Designing a minibinder against a bacterial ArsR family regulator

The starting design is an 89-residue minibinder that lays two helices across a mostly helical surface of its target, a bacterial transcriptional regulator of the ArsR family.

Target sequence: MSQQTMNYLRDCLPIFEMLGDENRQNIAILLFANDRLNVGELTDMIHLSRPAVSHHLKLMLYAELVEVAQEGKERYYRLKAEATLQRLKNLTNSLENDIKNRESK

Starting design: KEEEEEEEEAEEEEDAAMEQLYESLADVLEVFDKRLKGSSDPDDRAEYFKDFFKVSRELLEIAKKILDLEEEEEEEEEEEEEEEEEEED

The binder's first helix runs along the target from L85 to R102, with salt bridges to K89 and R102. Its second helix covers the target's L9, F16, L19 and I29, and both helices reach the target's F32. All structures and effects on binding here come from computational prediction, and none is measured. Each mutant is compared with the parent sequence, meaning the best design so far, and every substitution is in the binder.

1. Binder D15 forms a salt bridge with the target's R102. Briefly, what does D15->N do to binding? It has no clear predicted effect. Asparagine still lies against R102 and hydrogen bonds to it, which may make up for the lost charge.

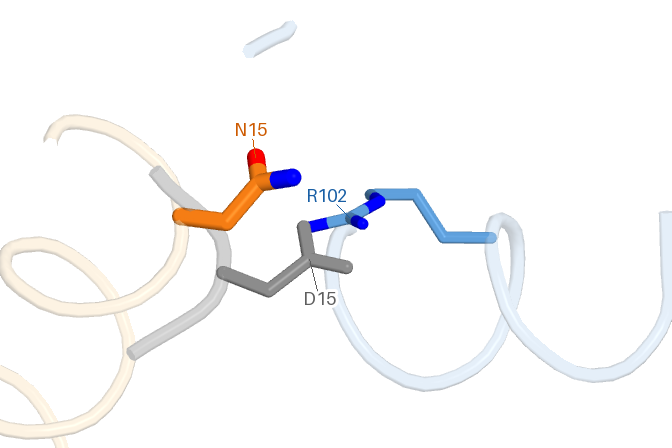
D15->N beside target R102, with the old side chain gray, the new one orange and the target's residues blue. Here and below, any dashes link polar atoms that lie close in one sampled model; a bond that most other predictions lack is treated as absent in the text.

2. Binder R57 hydrogen bonds to the backbone of target G20. Can you tell whether R57->K improves affinity? No, predicted affinity is steady. Lysine keeps the positive charge but only grazes G20, suggesting that this hydrogen bond contributes little.

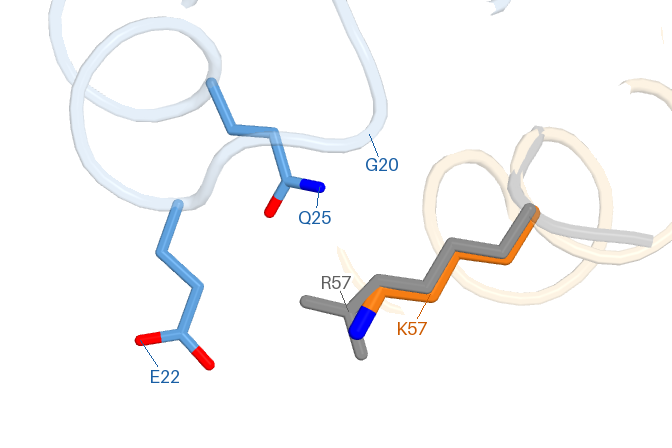
R57->K with target G20, E22 and Q25.

3. Binder Y22 rests against target T92, L95, E96 and I99. Is it true that Y22->N would impair recognition? True, recognition is predicted to suffer. Asparagine reaches only L95 and I99. A small polar side chain probably cannot cover this stretch of helix as the aromatic ring does.

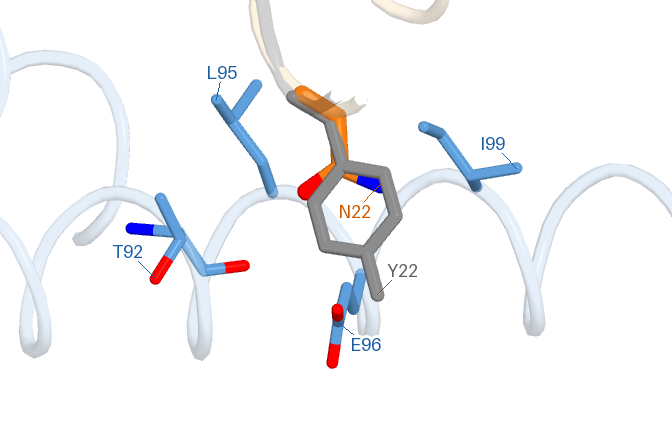
Y22->N with target T92, L95, E96 and I99.

4. Binder E14 brushes target M1, binder L29 sits among target L85, L88, K89 and T92, and binder L59 meets target F16. Do E14->H, L29->Y and L59->W leave binding unchanged? Yes, it is about the same in the prediction. Histidine settles against M1, tyrosine loses L88 and T92, and tryptophan adds L88 to its contact with F16. Gains and losses may cancel.

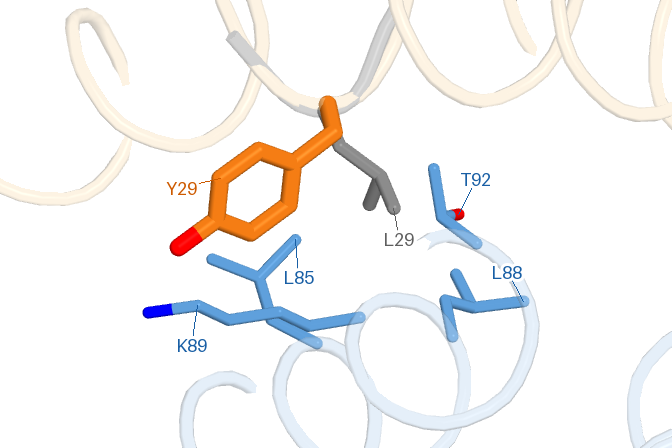
L29->Y with target L85, L88, K89 and T92.

5. Binder E19 touches target I99, binder L36 touches target F32, and binder A63 touches target L9 and F16. After E19->D, L36->I and A63->G, does the binder attach better? Yes, it is predicted to, and this mutant becomes the parent sequence. Aspartate trades I99 for a salt bridge with target R102, isoleucine stays on F32, and glycine only skims target L9 and L13. The new charge pair is a plausible cause, though no substitution is tested alone.

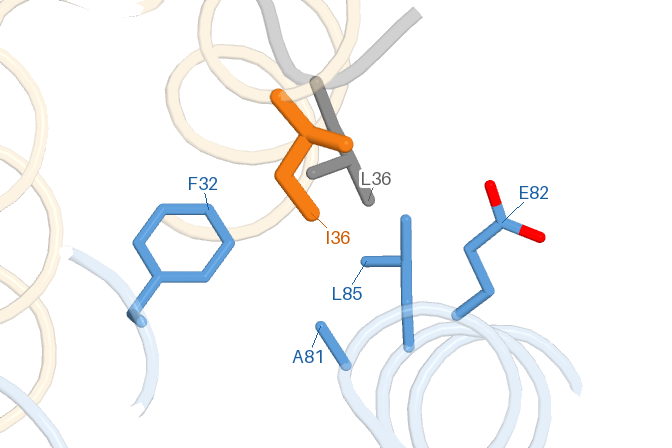
L36->I with target F32, A81, E82 and L85.

6. Binder D15 still pairs with target R102, now alongside binder D19. Is this binder improved by D15->N? It appears not; predicted binding hardly moves. Asparagine again replaces the salt bridge with a hydrogen bond, so a neutral polar partner seems sufficient here.

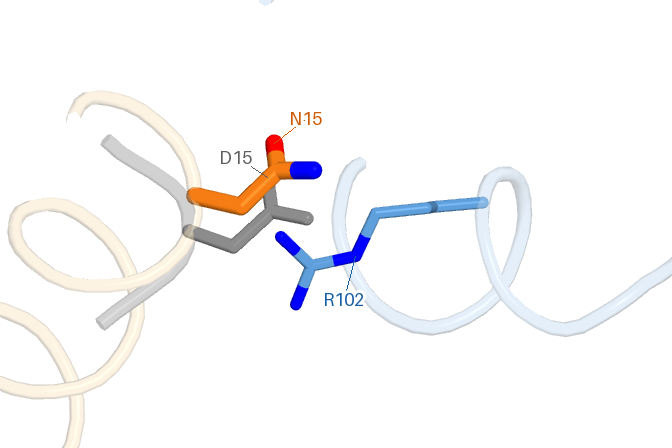
D15->N next to target R102.

7. Binder E70 lies against target M6. In short, how does E70->F affect binding? The prediction shows no real effect. The ring touches both M1 and M6 of the target, while binder S56 stops packing against target L19. Extra nonpolar contact at this edge appears to bring little net benefit.

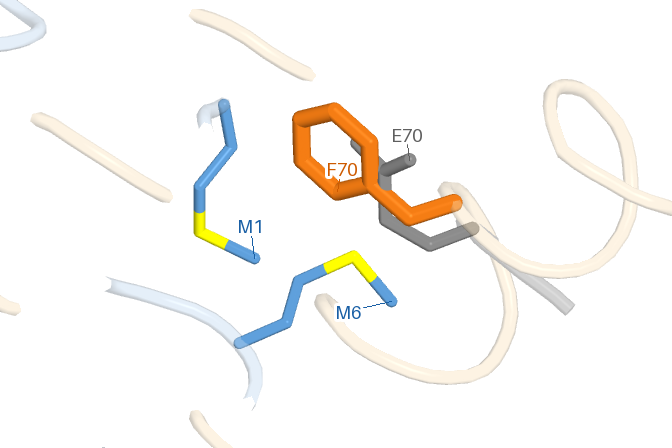
E70->F with target M1 and M6.

8. Binder L21, within the first helix, contacts target L95. Would you expect L21->P to improve affinity? No, predicted affinity drops sharply, and the binder can no longer be placed reliably on the target. Proline lacks the backbone NH needed for helical hydrogen bonding, so it probably disrupts the helix.

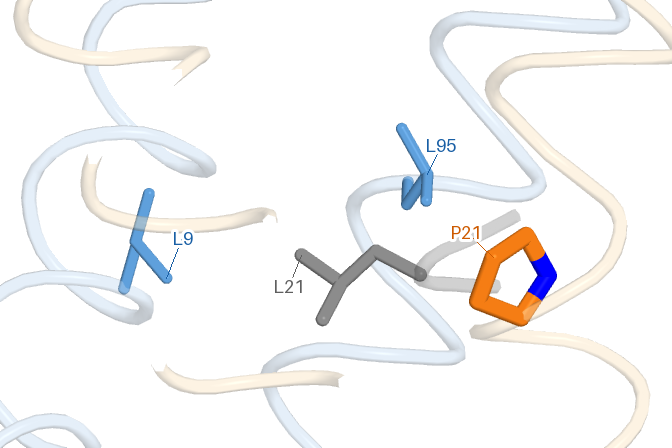
L21->P with target L9 and L95.

9. Binder E14 scarcely reaches target M1, and binder K65 and E80 have no lasting contact with the target. Is it true that E14->L, K65->E and E80->L would impair recognition? Not true; computed recognition stays steady. None of the new side chains holds a contact, which likely explains why even a charge reversal is tolerated.

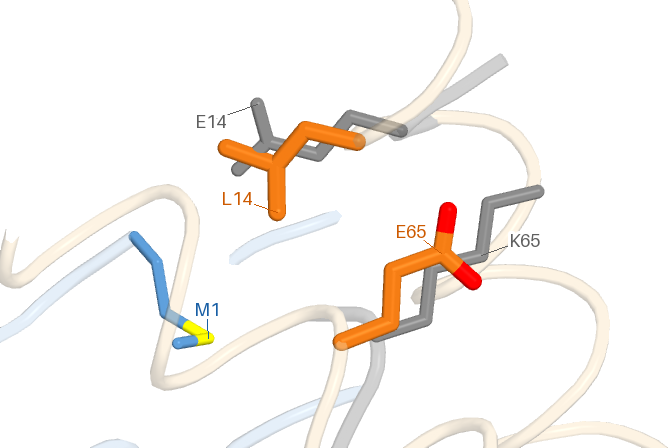
E14->L and K65->E with target M1.

10. In the binder's second helix, R45 meets target F32, F53 covers target L19, Q25 and I29, and L60 rests on target F16 and E17. Do R45->N, F53->I and L60->I leave binding unchanged? No, predicted binding falls steeply. N45 nearly lets go of F32 and I53 loses L19, while I60 keeps both partners. Binder F49 also loses target F32. Thinner coverage of this nonpolar patch may be responsible, despite some new contacts from the first helix.

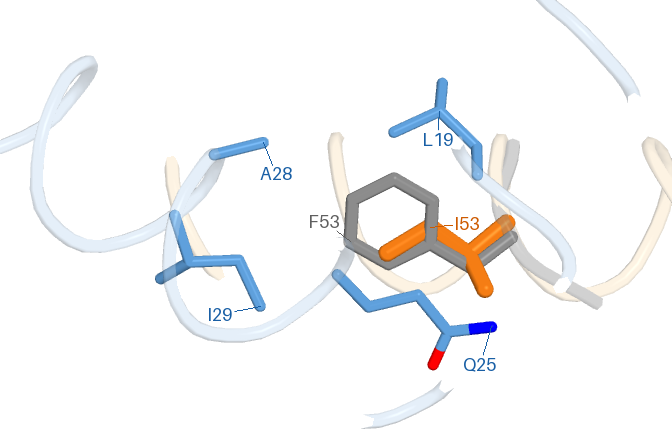
F53->I with target L19, Q25, A28 and I29.

11. Binder L25 nestles among target F16, L91 and T92, binder R45 meets target F32, and binder E71 grazes target R10. Could you say whether the binder attaches better after L25->Y, R45->I and E71->Q? No, it is predicted to attach less well. Tyrosine adds contact with target L88 and a hydrogen bond to its backbone, isoleucine keeps F32, and glutamine makes no stable contact. The contacts do not explain the decline, though tyrosine may be too bulky or polar for this site.

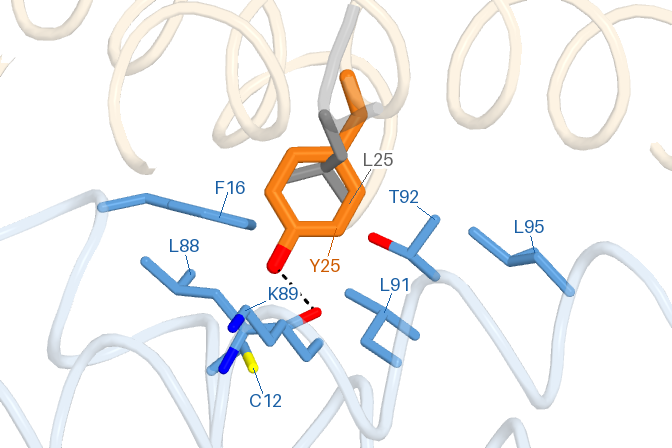
L25->Y with target F16, L88, L91 and T92 among its neighbors.

12. Binder F49 touches target I29, F32 and L79, binder S56 touches target L19 and hydrogen bonds to its backbone, and binder E75 has no regular partner. Is the binder improved by F49->W, S56->Q and E75->K? It appears so in the prediction, and all three pass into the parent sequence. Tryptophan keeps I29 and F32, glutamine stays on L19 without the hydrogen bond, and lysine remains free. Elsewhere, binder K37 gains a salt bridge with target E82, while binder R45 and F52 loosen from target F32 and L88, respectively. The larger ring or the new bridge may help, but the effects cannot be separated.

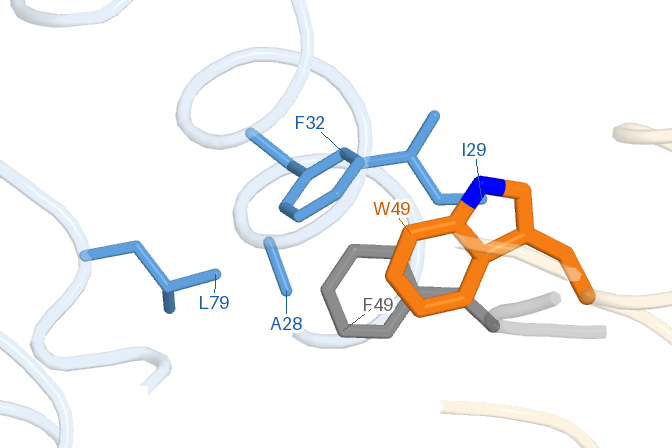
F49->W with target A28, I29, F32 and L79.

13. Binder M18 contacts target M1 and L95, binder W49 covers target I29 and F32, and binder E70 meets target M6. Is it true that M18->F, W49->S and E70->D would impair recognition? True, and the predicted loss is large. Phenylalanine adds M6 and aspartate gains a salt bridge with target R10, but serine gives up both partners and merely brushes target Q25. The bridge to target E82 also disappears. Removing the large ring is the likeliest cause.

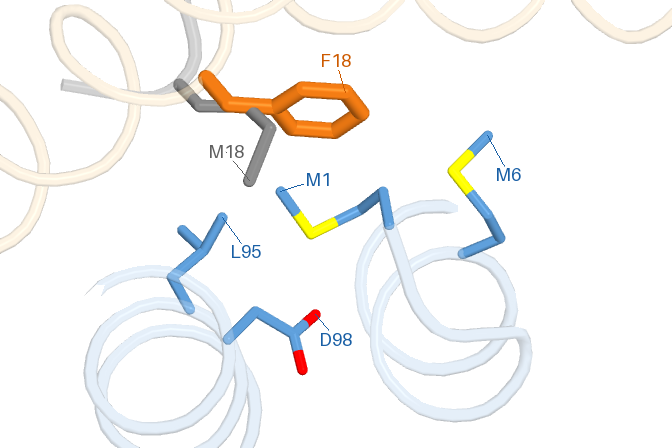
M18->F with target M1, M6, L95 and D98.

14. Binder L29 sits among target L85, L88, K89 and T92. Does L29->I leave binding unchanged? No, predicted binding goes up, and the substitution joins the parent sequence. Isoleucine touches the same residues, so the contacts alone give no explanation. Its branch nearer the backbone may fit this surface more snugly.

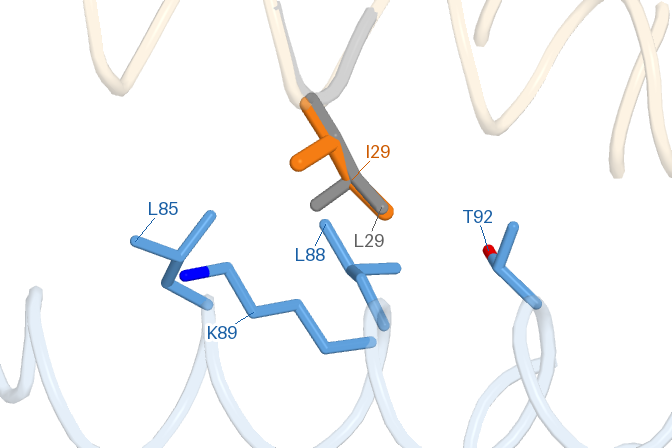
L29->I with target L85, L88, K89 and T92.

15. Binder R45 now only skims target F32, binder L59 touches target F16, and binder L60 spans target L13, F16 and E17. After R45->L, L59->M and L60->I, does the binder attach better? No, it is predicted to attach far less well. L45 has no stable contact, M59 keeps F16, and I60 loses L13. The links to target E82 and G20 vanish, although binder K64 gains a salt bridge with E17. L60->I also appears in mutant 10, hinting at a poor fit for isoleucine, but both mutants replace R45 too.

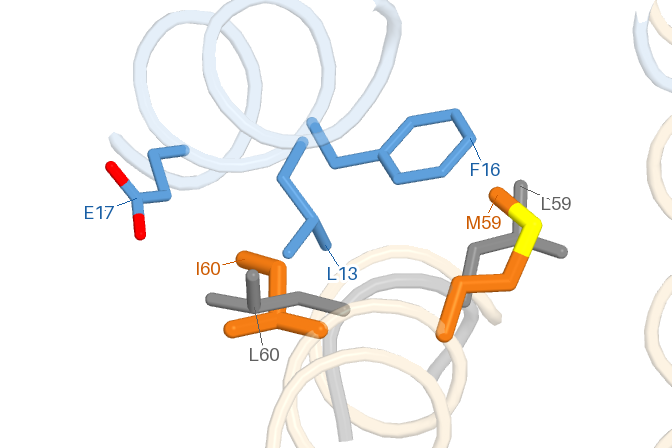
L60->I and L59->M with target L13, F16 and E17.

16. Binder M18 touches target M1 and L95, binder F32 touches target F32, A81 and L85, and binder L60 touches target L13, F16 and E17. Do you think M18->A, F32->L and L60->Y improve affinity? No, predicted affinity drops. Alanine retains only M1 and leucine only L85, while tyrosine keeps its predecessor's partners. The two smaller side chains probably leave nonpolar surface uncovered.

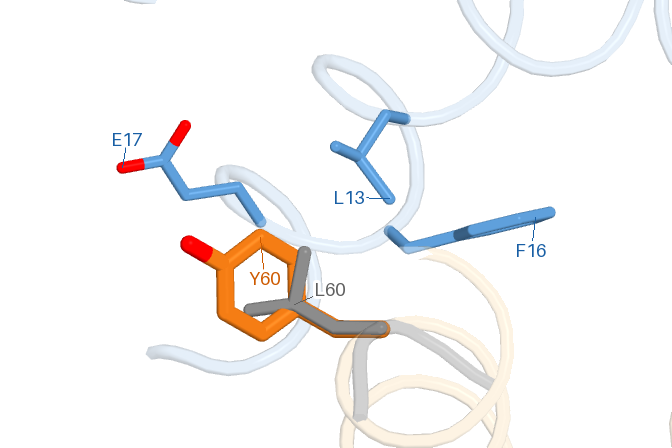
L60->Y with target L13, F16 and E17.

17. Binder D15 pairs with target R102, binder L60 lies across target L13, F16 and E17, and binder I66 meets target M1 and L9. Is it true that D15->N, L60->Y and I66->V would impair recognition? Not true; modelled recognition holds steady. Each new residue keeps the same neighbors, with asparagine hydrogen bonding to R102. Tyrosine thus seems acceptable at binder position 60, which points toward M18->A or F32->L as the trouble in mutant 16.

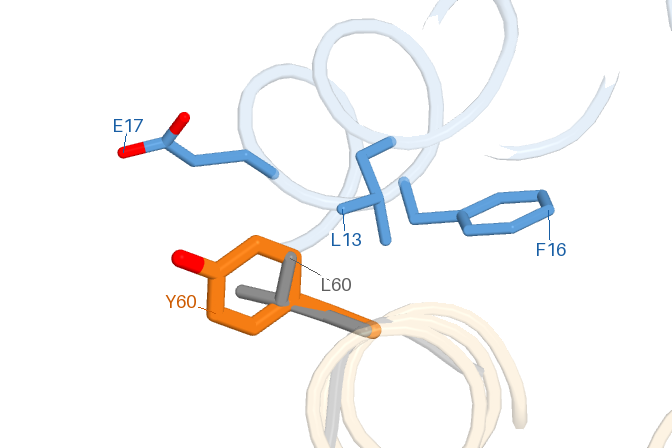
L60->Y beside target L13, F16 and E17.

18. Binder M18 rests on target M1 and L95, binder F32 on target F32, A81 and L85, and binder F53 on target L19, Q25 and I29. Is the binder improved by M18->W, F32->W and F53->H? It appears not; predicted binding worsens. Both tryptophans reach more of the target, but histidine leaves L19 and I29 for target G20 and E22, and binder D33 loses its salt bridge with target K89. The added bulk may displace useful contacts, and histidine may be too polar for its site.

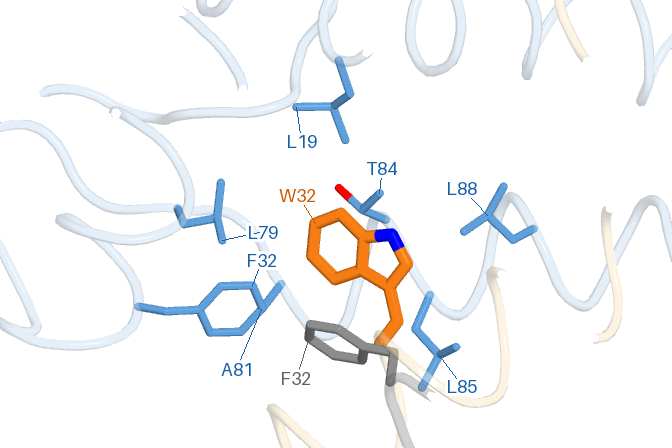
F32->W with target L19, F32, L79, A81, T84, L85 and L88.

19. The binder's F32 contacts target F32, A81 and L85, its W49 contacts target I29 and F32, and its F53 contacts target L19, Q25 and I29. Briefly, what do F32->W, W49->L and F53->E do to binding? They are predicted to impair it severely. On the target, W32 reaches L65, L79 and T84 but leaves F32, L49 keeps only I29, and E53 keeps only Q25. The bridges to target E82 and K89 are lost. Removing two neighboring rings and putting a charge beside nonpolar residues probably both contribute.

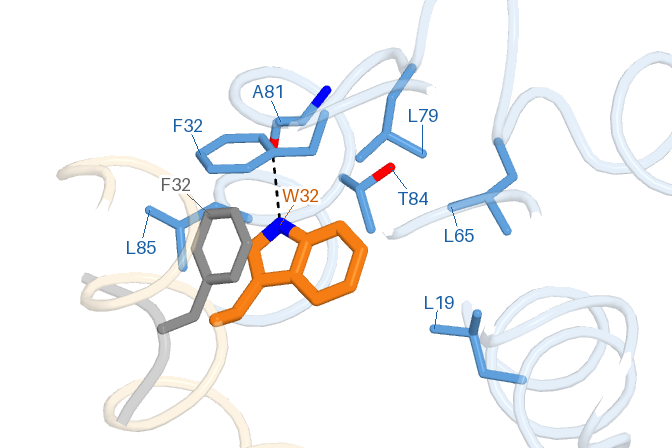
F32->W with target F32, L65, L79, A81, T84 and L85 among its neighbors.

The best design overall is mutant 14, which carries E19->D, L29->I, L36->I, F49->W, S56->Q, A63->G and E75->K. It is predicted to bind far better than the starting design, and its interface is modelled with confidence.

Final sequence: KEEEEEEEEAEEEEDAAMDQLYESLADVIEVFDKRIKGSSDPDDRAEYWKDFFKVQRELLEIGKKILDLEEEEEKEEEEEEEEEEEEED

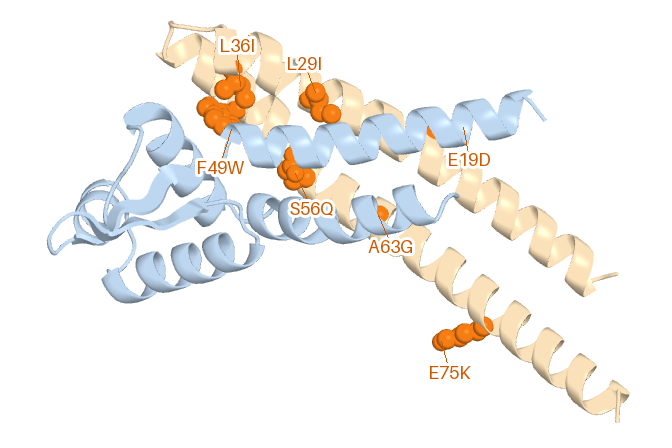
The final complex, with the target pale blue, the binder pale orange and side chains that differ from the start as orange spheres.

Against this target, the predictions favor two intact helices with a broad nonpolar face and polar partners at its rim. On the binder's first helix, they favor the ring of Y22 over target L95 and I99, leucine at 25 near target F16 and L91, and isoleucine at 29 against target L85 and L88. That isoleucine is the only gain traced to a single substitution. Binder M18 and F32 seem best kept, since mutants with smaller or larger residues there fare worse, though always alongside other changes.

On the second helix, where this evidence comes from combined substitutions, the predictions favor aromatic rings at binder positions 49 and 53, with tryptophan and phenylalanine covering target L19, I29 and F32. Binder position 60 suits leucine and appears to accept tyrosine over target L13 and F16. At the rim, the favored design pairs binder D19, D33 and K37 with target R102, K89 and E82, respectively, while binder positions 15, 57 and 70 tolerate some change.

The predictions argue against proline within the first helix and a small polar residue at binder position 22. Less certainly, they also disfavor tyrosine at 25, isoleucine at 60, and smaller or more polar replacements for the rings at 49 and 53.